# Minibinder against a GntR-family DNA-binding transcriptional regulator (Acidobacteriota)

Target, which may be one domain of the full protein: MTPPRPMTSSSLTEHAHQSIKRHILSTSMTRGERLTEEFFARELGISKSPVREAMNSLEREGLLRIEPRRGAYVRTFSDREIADLYAVREILEAYAATHADVTDEFVAGLRASVNRTKEILQRDDKASHIEEDIAFHAQIVEAAGNAELTRVHANIQDKLWLCRCQTYQITSTDTPKAHGEITERFAAGDRAGAVEAVRGHIQFVSKALQRAQLPA

Starting minibinder: MPKTFEGVKRTGNAEALIRFYRANGLTEESLLMDLRFRAYEWKDSKDPAEQKLYRDIKKYLKRKEQ

Predicted starting complex, target first:
């Protein structure tokens, strides 16, 4: 067993970045409450400098907004911005499905995710449902073997996770059927059908959410 | 009296669904957002309970928002 190494300044910034990001993705901030360098410096037991660097990085990633004289806040998204995020997600995931290395392990992983989603829905666990949904799509993106695609897609999914926290974590009950169709199209060698099933699933959820935001 | 979303959905009873949401702490705004989502999600469903819910939710939303 190897003891942990002392953290360098660069490593402290990475640690702060990961810790702050996990904090904002796992909890909702109370209205009027702000994120401060002091709070995270104290929480993490480090100086303010690496925390400041991490918070600036998170703002560049689009997850925080730093307001002069008011502090830093978790980013919020307009209805249009949410629709735009889903449009970009569709483009990225269609590309991923087109280039995925479809192995037995890949198909088995997708099938396992479909089964877990069915179990999660039975117990009405919305947070686990959102996490499993992200994990399902991440498997497809990872199978394309493109590190830049993976990085950009993860950023889009982080933003969409924040959007879901802002919309009472609304989740589709059609997800196991939609994910099942995508999975079985890959398993059957129907790549074009799998790509269209991915597009259709993302479009369906995006439209349902857009309707949720508009009065009848 | 069902205590889960799936149990309430199987009743096909929109008033039961609305009571379930309110018992789980949804604000009126969040409730309406969820019902609009469900209306879109279930509009073409082949499940009789979901179709009944869809029709009743549409009537509820029309009355409430017009």
């Amino acid at each position: 067993m190897t003891p942990p190494r002392p953290m360098t300044s660069s490593s402290l910034t990475e640690h702060a970045h990961q810790s702050i990001k996990r904090h904002i993705l796992s909890t909702s901030m109370t209205r009027g409450e702000r994120l401060t360098e002091e709070f995270f410096a104290r929480e993490l037991g480090i100086s303010k400098s690496p925390v400041r660097e991490a918070m600036n990085s998170l703002e560049r990633e689009g997850l925080l907004r730093i307001e002069p004289r008011r502090g830093a806040y978790v980013r919020t998204f307009s209805d249009r911005e949410i629709a735009d995020l889903y449009a970009v997600r569709e483009i990225l995931e269609a590309y991923a499905a087109t280039h995925a290395d479809v192995t037995d392990e890949f198909v088995a992983g997708l099938r396992a995710s479909v089964n877990r989603t069915k179990e999660i829905l039975q117990r009405d666990d919305k947070a686990s449902h959102i996490e499993e949904d992200i994990a399902f799509h991440a498997q497809i993106v990872e199978a394309a073997g493109n590190a830049e695609l993976t990085r950009v897609h993860a950023n889009i999914q982080d933003k969409l996770w924040l959007c879901r926290c802002q919309t009472y974590q609304i989740t589709s009950t059609d997800t196991p059927k939609a994910h099942g169709e995508i999975t079985e199209r890959f398993a059957a060698g129907d790549r074009a059908g799998a790509v269209e099933a991915v597009r259709g699933h993302i479009q369906f959820v995006s439209k349902a959410l857009q309707r949720a935001q508009l009065p009848a | 009296m069902p205590k889960t979303f799936e149990g309430v959905k199987r009743t096909g009873n929109a008033e039961a669904l609305i009571r379930f949401y309110r018992a789980n702490g949804l604000t009126e705004e969040s409730l309406l957002m969820d019902l609009r989502f469900r209306a879109y999600e279930w509009k073409d469903s082949k499940d009789p309970a979901e179709q009944k819910l869809y029709r009743d939710i549409k009537k509820y939303l029309k009355r409430k928002e017009q």

Structures and binding outcomes on this page are all computed, and no experiment stands behind any of them.

## D34W

The first mutant is D34W, in helix 3 of the binder. Comment attached to D34W: predicted to hurt binding, and by a lot. The starting design remains the best design so far.

In that design, D34 makes only slight contact with Y168 and I170 in a loop of the target. The swap trades a small, negatively charged side chain for a large aromatic one. The model finds no placement of the mutant it can trust, so W34 has no contacts worth reading. A likely reason for the loss is bulk: tryptophan may simply be too big for this spot.

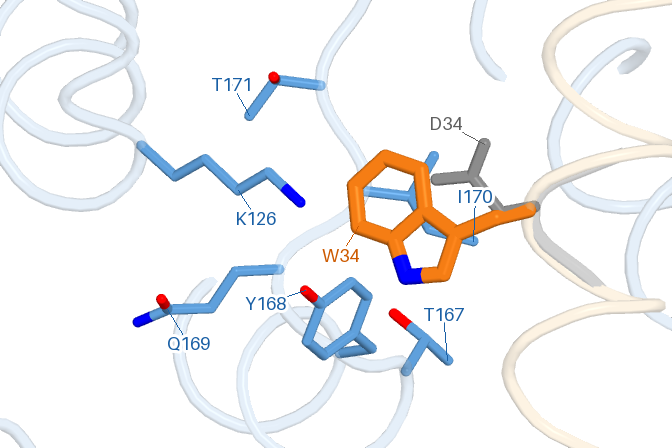
Close-up of D34W laid onto the earlier design's pose, with the old side chain gray, the new one orange and target residues including Y168 and I170 blue. The close-ups each come from a single predicted structure, whose polar contacts are dashed; only those that persist from model to model count as bonds in the text.

## E65D

This mutant carries E65D, near the end of the binder's helix 4. Scored E65D. Predicted verdict: loss, a plain one. The swap is dropped.

E65 sits by the target's C-terminal tail, where it packs against P215 and its side chain hydrogen-bonds to the backbone of A216. Aspartate keeps the negative charge but is shorter. The mutant's pose is too uncertain to show what D65 touches. The shorter reach probably makes the tail contacts harder to keep, since charge is not what changes.

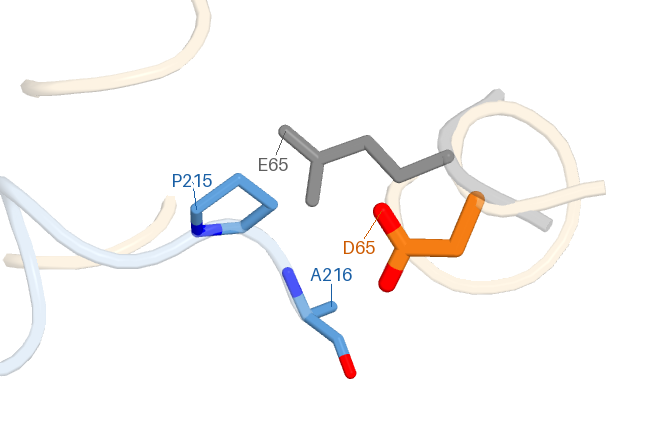
Close-up of E65D laid onto the earlier design's pose, with target residues P215 and A216.

## M33L

M33L swaps one hydrophobic side chain for another in helix 3 of the binder. Once M33L is introduced, the binder becomes a much weaker one by prediction. The starting design stays in place.

M33 has only light contact with the target's I170, A212 and Q213, between the loop and the last helix. No reliable pose comes back for L33. Leucine is as greasy as methionine but shorter, so lost reach is a possible reason. Contacts this light do not really account for so large a drop.

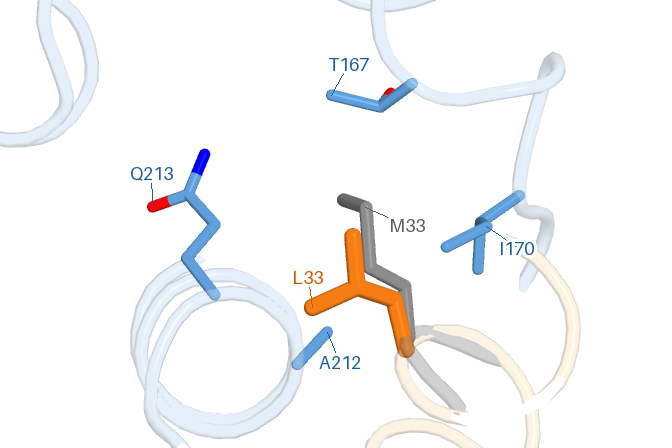
Close-up of M33L laid onto the earlier design's pose, with target residues T167, I170, A212 and Q213.

## E41Q

E41Q is a swap in helix 3 that removes a negative charge and changes little in size. According to the prediction, E41Q makes the binder far worse at holding the target. It is not kept.

E41 is one of the busiest residues in the starting design. Its side chain hydrogen-bonds to S172 and T173 of the target, and to the backbone of T173 and D174. It also packs against S172, T173 and F204. With Q41, the model no longer commits to a binding pose. Glutamine can still hydrogen-bond, so the missing charge is the likelier problem.

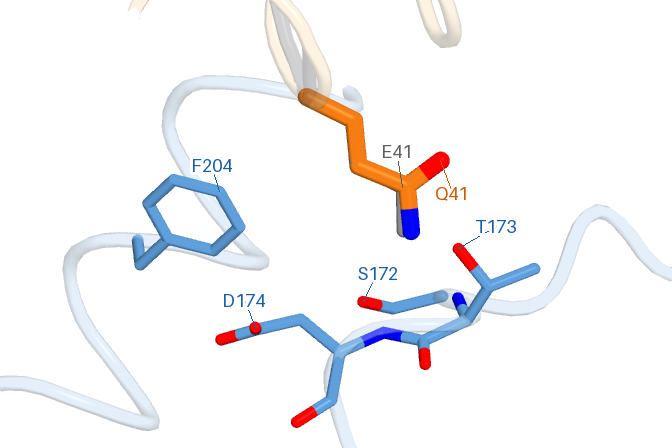
Close-up of E41Q laid onto the earlier design's pose, with target residues S172, T173, D174 and F204.

## R36M

R36M puts methionine in place of arginine in helix 3 of the binder. Comment attached to R36M: expected to hurt binding badly. The best design so far is unchanged.

R36 reaches the end of the target's last helix and the tail after it. Its side chain hydrogen-bonds to the backbone of A212 and L214 and packs against A212, L214 and P215. The model gives M36 no dependable position. Methionine is long and could still pack, but it has no charge and cannot replace those hydrogen bonds, which probably explains the loss.

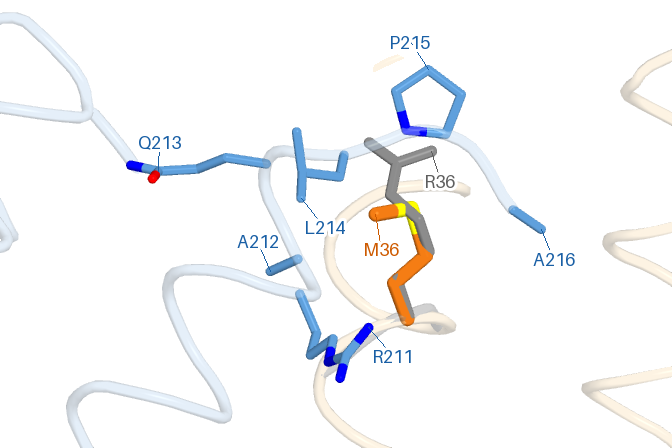
Close-up of R36M laid onto the earlier design's pose, with target residues from R211 to A216.

## E41L

E41L returns to position 41, this time with a hydrophobic side chain. Scored E41L. Predicted verdict: loss, and a large one. The mutant is set aside.

The contacts at stake are the same: hydrogen bonds to S172, T173 and the backbone of T173 and D174, plus packing on S172, T173 and F204. The prediction for L41 is too unsure to list any replacements. Leucine might suit F204, but it has neither the charge nor the hydrogen bonds that the polar loop residues appear to want.

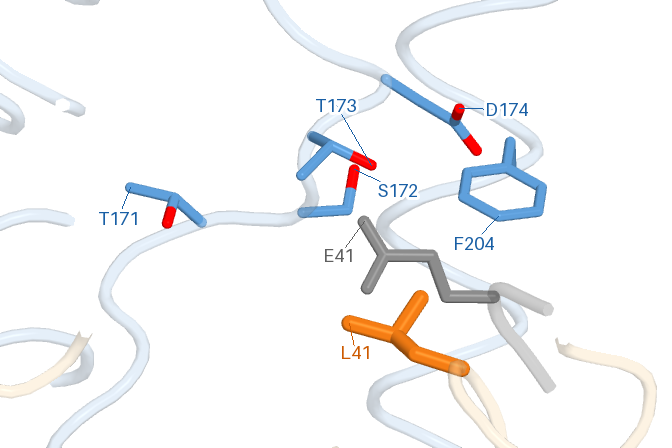
Close-up of E41L, with target residues T171, S172, T173, D174 and F204.

## E29Q

E29Q removes a negative charge near the start of the binder's helix 3. Once E29Q is introduced, the binder becomes a tighter one by prediction, and the gain is clear. The E29Q mutant is now the best design so far.

Neither E29 nor Q29 holds a lasting contact with the target. The contacts therefore don't explain the gain, and any effect of the lost charge must be indirect.

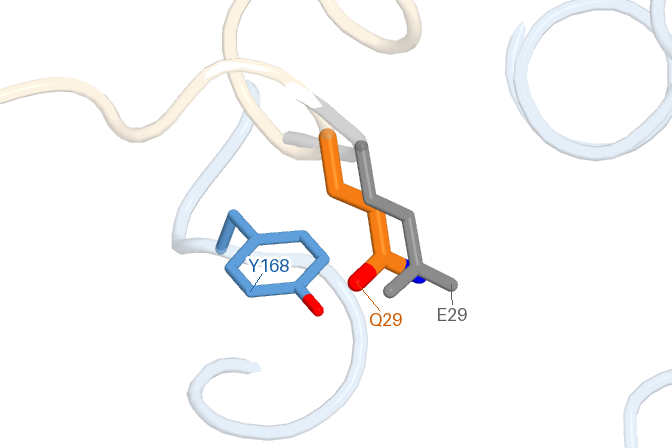
Close-up of E29Q, with target residue Y168.

## S30D

S30D is made on top of E29Q and adds a negative charge at the next position in helix 3. According to the prediction, S30D makes the binder better at holding the target, again by a clear step. E29Q/S30D becomes the best design so far.

Both S30 and D30 pack against the target's Y168, so the swapped residue keeps its one contact. The visible change is at D34, which now hydrogen-bonds to Y168 and packs on it. Those extra contacts with a tyrosine, which offers both a ring and a polar hydroxyl, may be behind the gain. How D30 brings them about is not clear from the model.

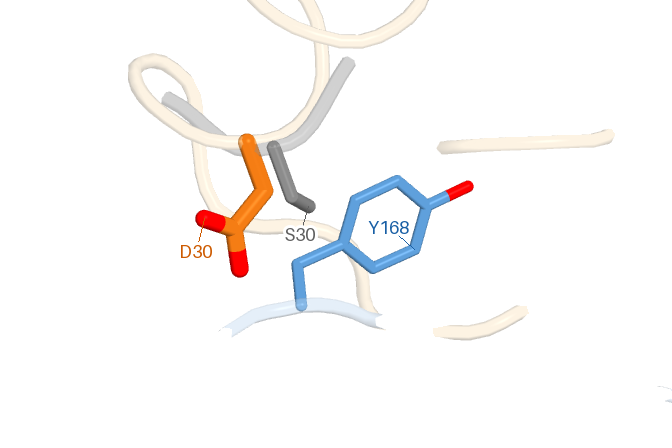
Close-up of S30D, with target residue Y168.

## E41Q again

E41Q is now tried on the E29Q/S30D background. Comment attached to E41Q: the prediction has it hurting binding severely. E29Q/S30D stays as it is.

Before the swap, E41 has the same hydrogen bonds to S172, T173 and the backbone of T173 and D174, and the same packing around F204. Afterwards the binder is modelled in a different pose, where Q41 hydrogen-bonds to the target's E33 instead. One new hydrogen bond replaces a whole cluster. As before, the loss of charge is the plainest candidate for the cause.

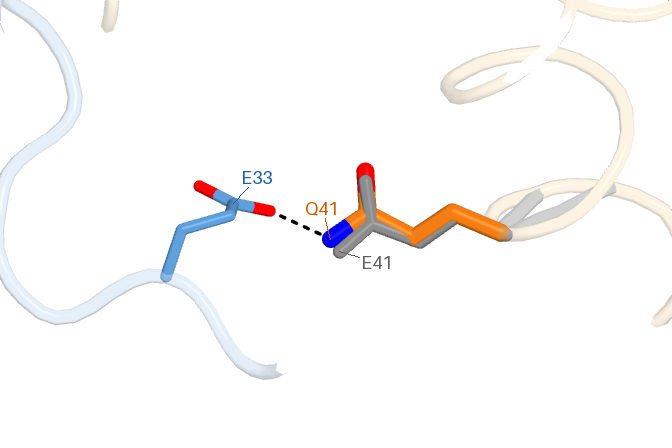
Close-up of E41Q with the old binder laid onto the new pose, showing target residue E33.

## E41T

E41T replaces glutamate with a smaller, uncharged side chain that can still hydrogen-bond. Scored E41T. Predicted verdict: loss, plain rather than large. The mutant is not carried forward.

T41 still packs on F204 but loses every contact with S172, T173 and D174. Elsewhere, F5 gains a hydrogen bond from its own backbone to D124 of the target. Against that, M33 no longer packs on A212, and D34 loses its hydrogen bond and packing with Y168. Threonine is probably too short, as well as uncharged, to do glutamate's job at the loop.

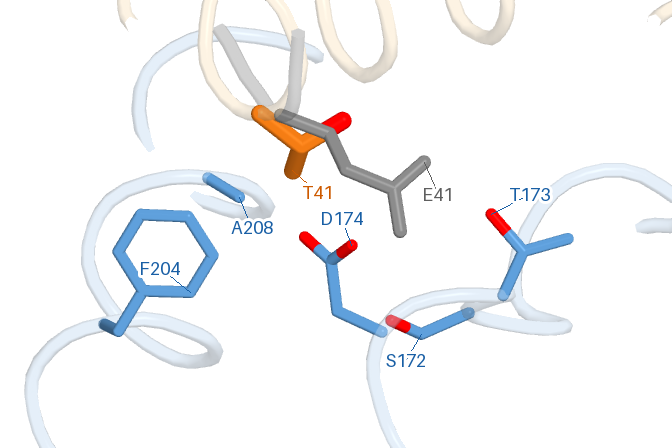
Close-up of E41T, with target residues S172, T173, D174, F204 and A208.

## F37V

F37V trims an aromatic side chain in the middle of helix 3 to a small hydrophobic one. Once F37V is introduced, the binder becomes a far weaker one, as modelled. E29Q/S30D is still the best design so far.

F37 packs against I170 and S172 in the target's loop and A208, L209 and A212 in its last helix, bridging the two. The mutant's pose cannot be relied on, so V37 has no clear contacts. Valine is still hydrophobic but much smaller, and it likely leaves part of this greasy surface uncovered.

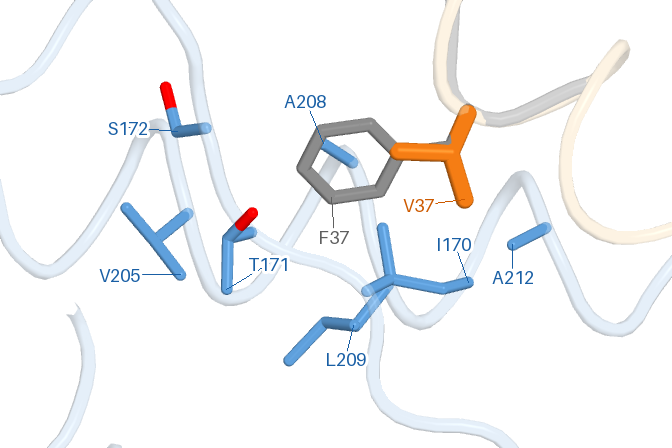
Close-up of F37V laid onto the earlier design's pose, with target residues I170, T171, S172, V205, A208, L209 and A212.

## R10H

R10H is a swap in helix 1 of the binder, away from the busy helix 3. According to the prediction, R10H makes the binder far worse at holding the target. It is discarded.

R10 only grazes the target's Q122, and the model offers no firm pose for H10. Histidine is shorter than arginine and usually carries less positive charge. Even so, such a faint contact does not explain a loss of this size, and the cause stays open.

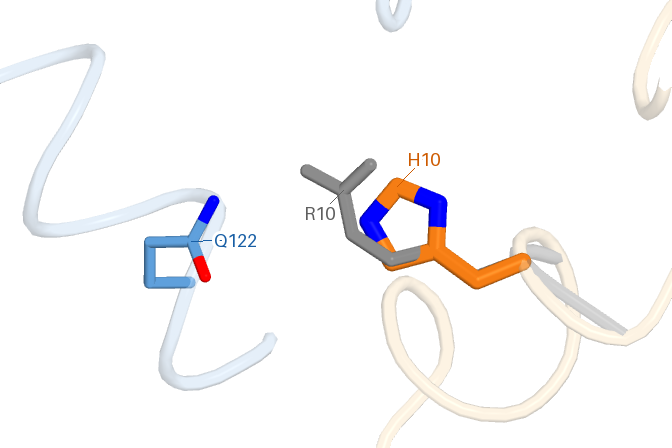
Close-up of R10H laid onto the earlier design's pose, with target residue Q122.

## E41Y

E41Y places a large aromatic side chain at position 41. Comment attached to E41Y: likely to hurt binding, and heavily, according to the model. The best design so far does not change.

The swap removes the glutamate that hydrogen-bonds to S172, T173 and the backbone of T173 and D174. Y41 ends up without a pose the model stands behind. Tyrosine has a ring for F204 and a hydroxyl for hydrogen bonding, but no negative charge, and it is a good deal bulkier. Either difference could account for the loss.

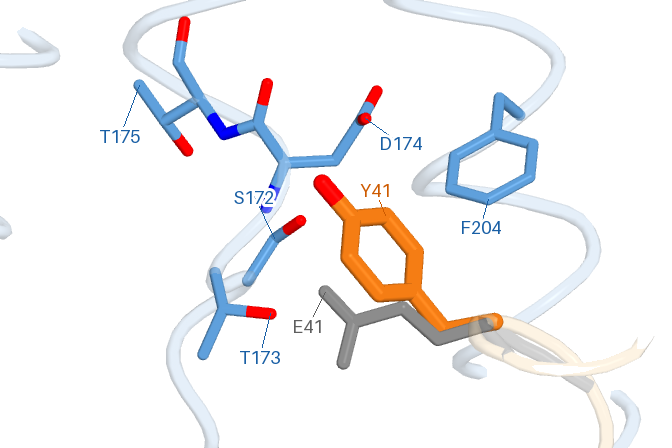
Close-up of E41Y laid onto the earlier design's pose, with target residues S172, T173, D174, T175 and F204.

## M33F

M33F swaps a flexible hydrophobic side chain for an aromatic one in helix 3. Scored M33F. Predicted verdict: gain, a clear one. E29Q/S30D/M33F becomes the best design so far.

M33 packs only on A212 of the target, while F33 packs on I170, A212 and Q213. Two other contacts appear: F5 hydrogen-bonds through its backbone to D124, and D34 packs on I170. The larger, aromatic side chain probably covers more of the hydrophobic patch between the loop and the last helix.

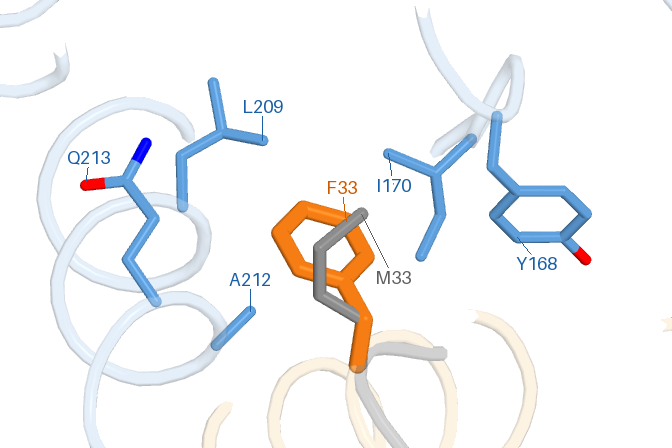
Close-up of M33F, with target residues Y168, I170, L209, A212 and Q213.

## E41Q on the M33F background

E41Q is tried with M33F in place. Once E41Q is introduced, the binder becomes a much weaker one in the prediction. The swap is rejected.

E41 still has its full set of contacts with S172, T173, D174 and F204 beforehand, and Q41 leaves the model without a settled pose. The wider packing at F33 evidently does not make up for the change. Loss of the negative charge remains the simplest reading.

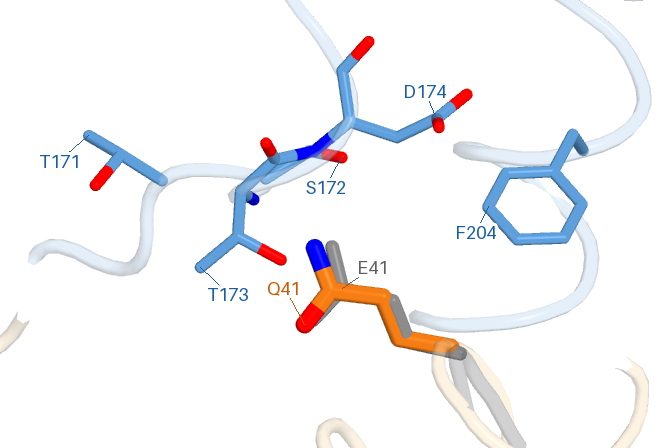
Close-up of E41Q laid onto the earlier design's pose, with target residues T171, S172, T173, D174 and F204.

## Final design

The overall best is E29Q/S30D/M33F, predicted to bind far better than the starting design, with an interface the model is confident about.

Final minibinder: MPKTFEGVKRTGNAEALIRFYRANGLTEQDLLFDLRFRAYEWKDSKDPAEQKLYRDIKKYLKRKEQ

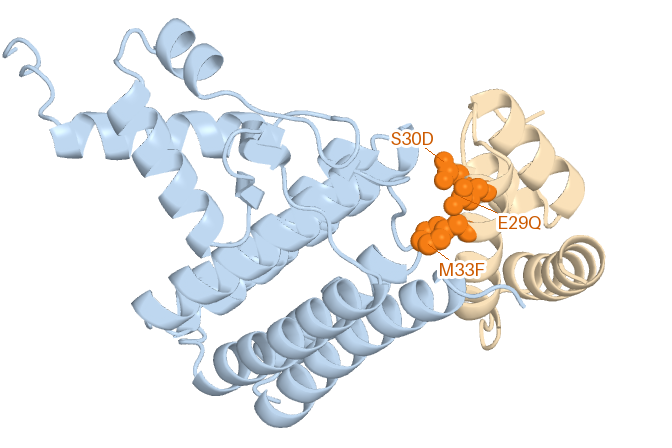
The whole final complex, target pale blue and binder pale orange, with the side chains that differ from the start as orange spheres.

## What this target wants from a binder

The predictions favor a helix laid between the target's Y168–D174 stretch and its last helix, with each side chain matched to its neighbors. Position 41 wants glutamate: glutamine, leucine, threonine and tyrosine all lose there, which points to a negative charge of the right length beside S172, T173 and D174.

Position 37 favors a large aromatic side chain over valine. Position 33 also rewards size, with phenylalanine ahead of methionine and leucine behind it. Position 36 favors arginine, which can hydrogen-bond to the backbone at the end of the last helix, and position 65 favors glutamate over the shorter aspartate at the tail.

Near Y168, aspartate at position 30 is favored over serine, and tryptophan at 34 is best avoided. Glutamine at 29 and arginine at 10 are also favored, though their contacts don't say why. F5, L26, R38, Y40 and W42 touch the target in the final model too, but no swap tests them, so their importance is only suggested.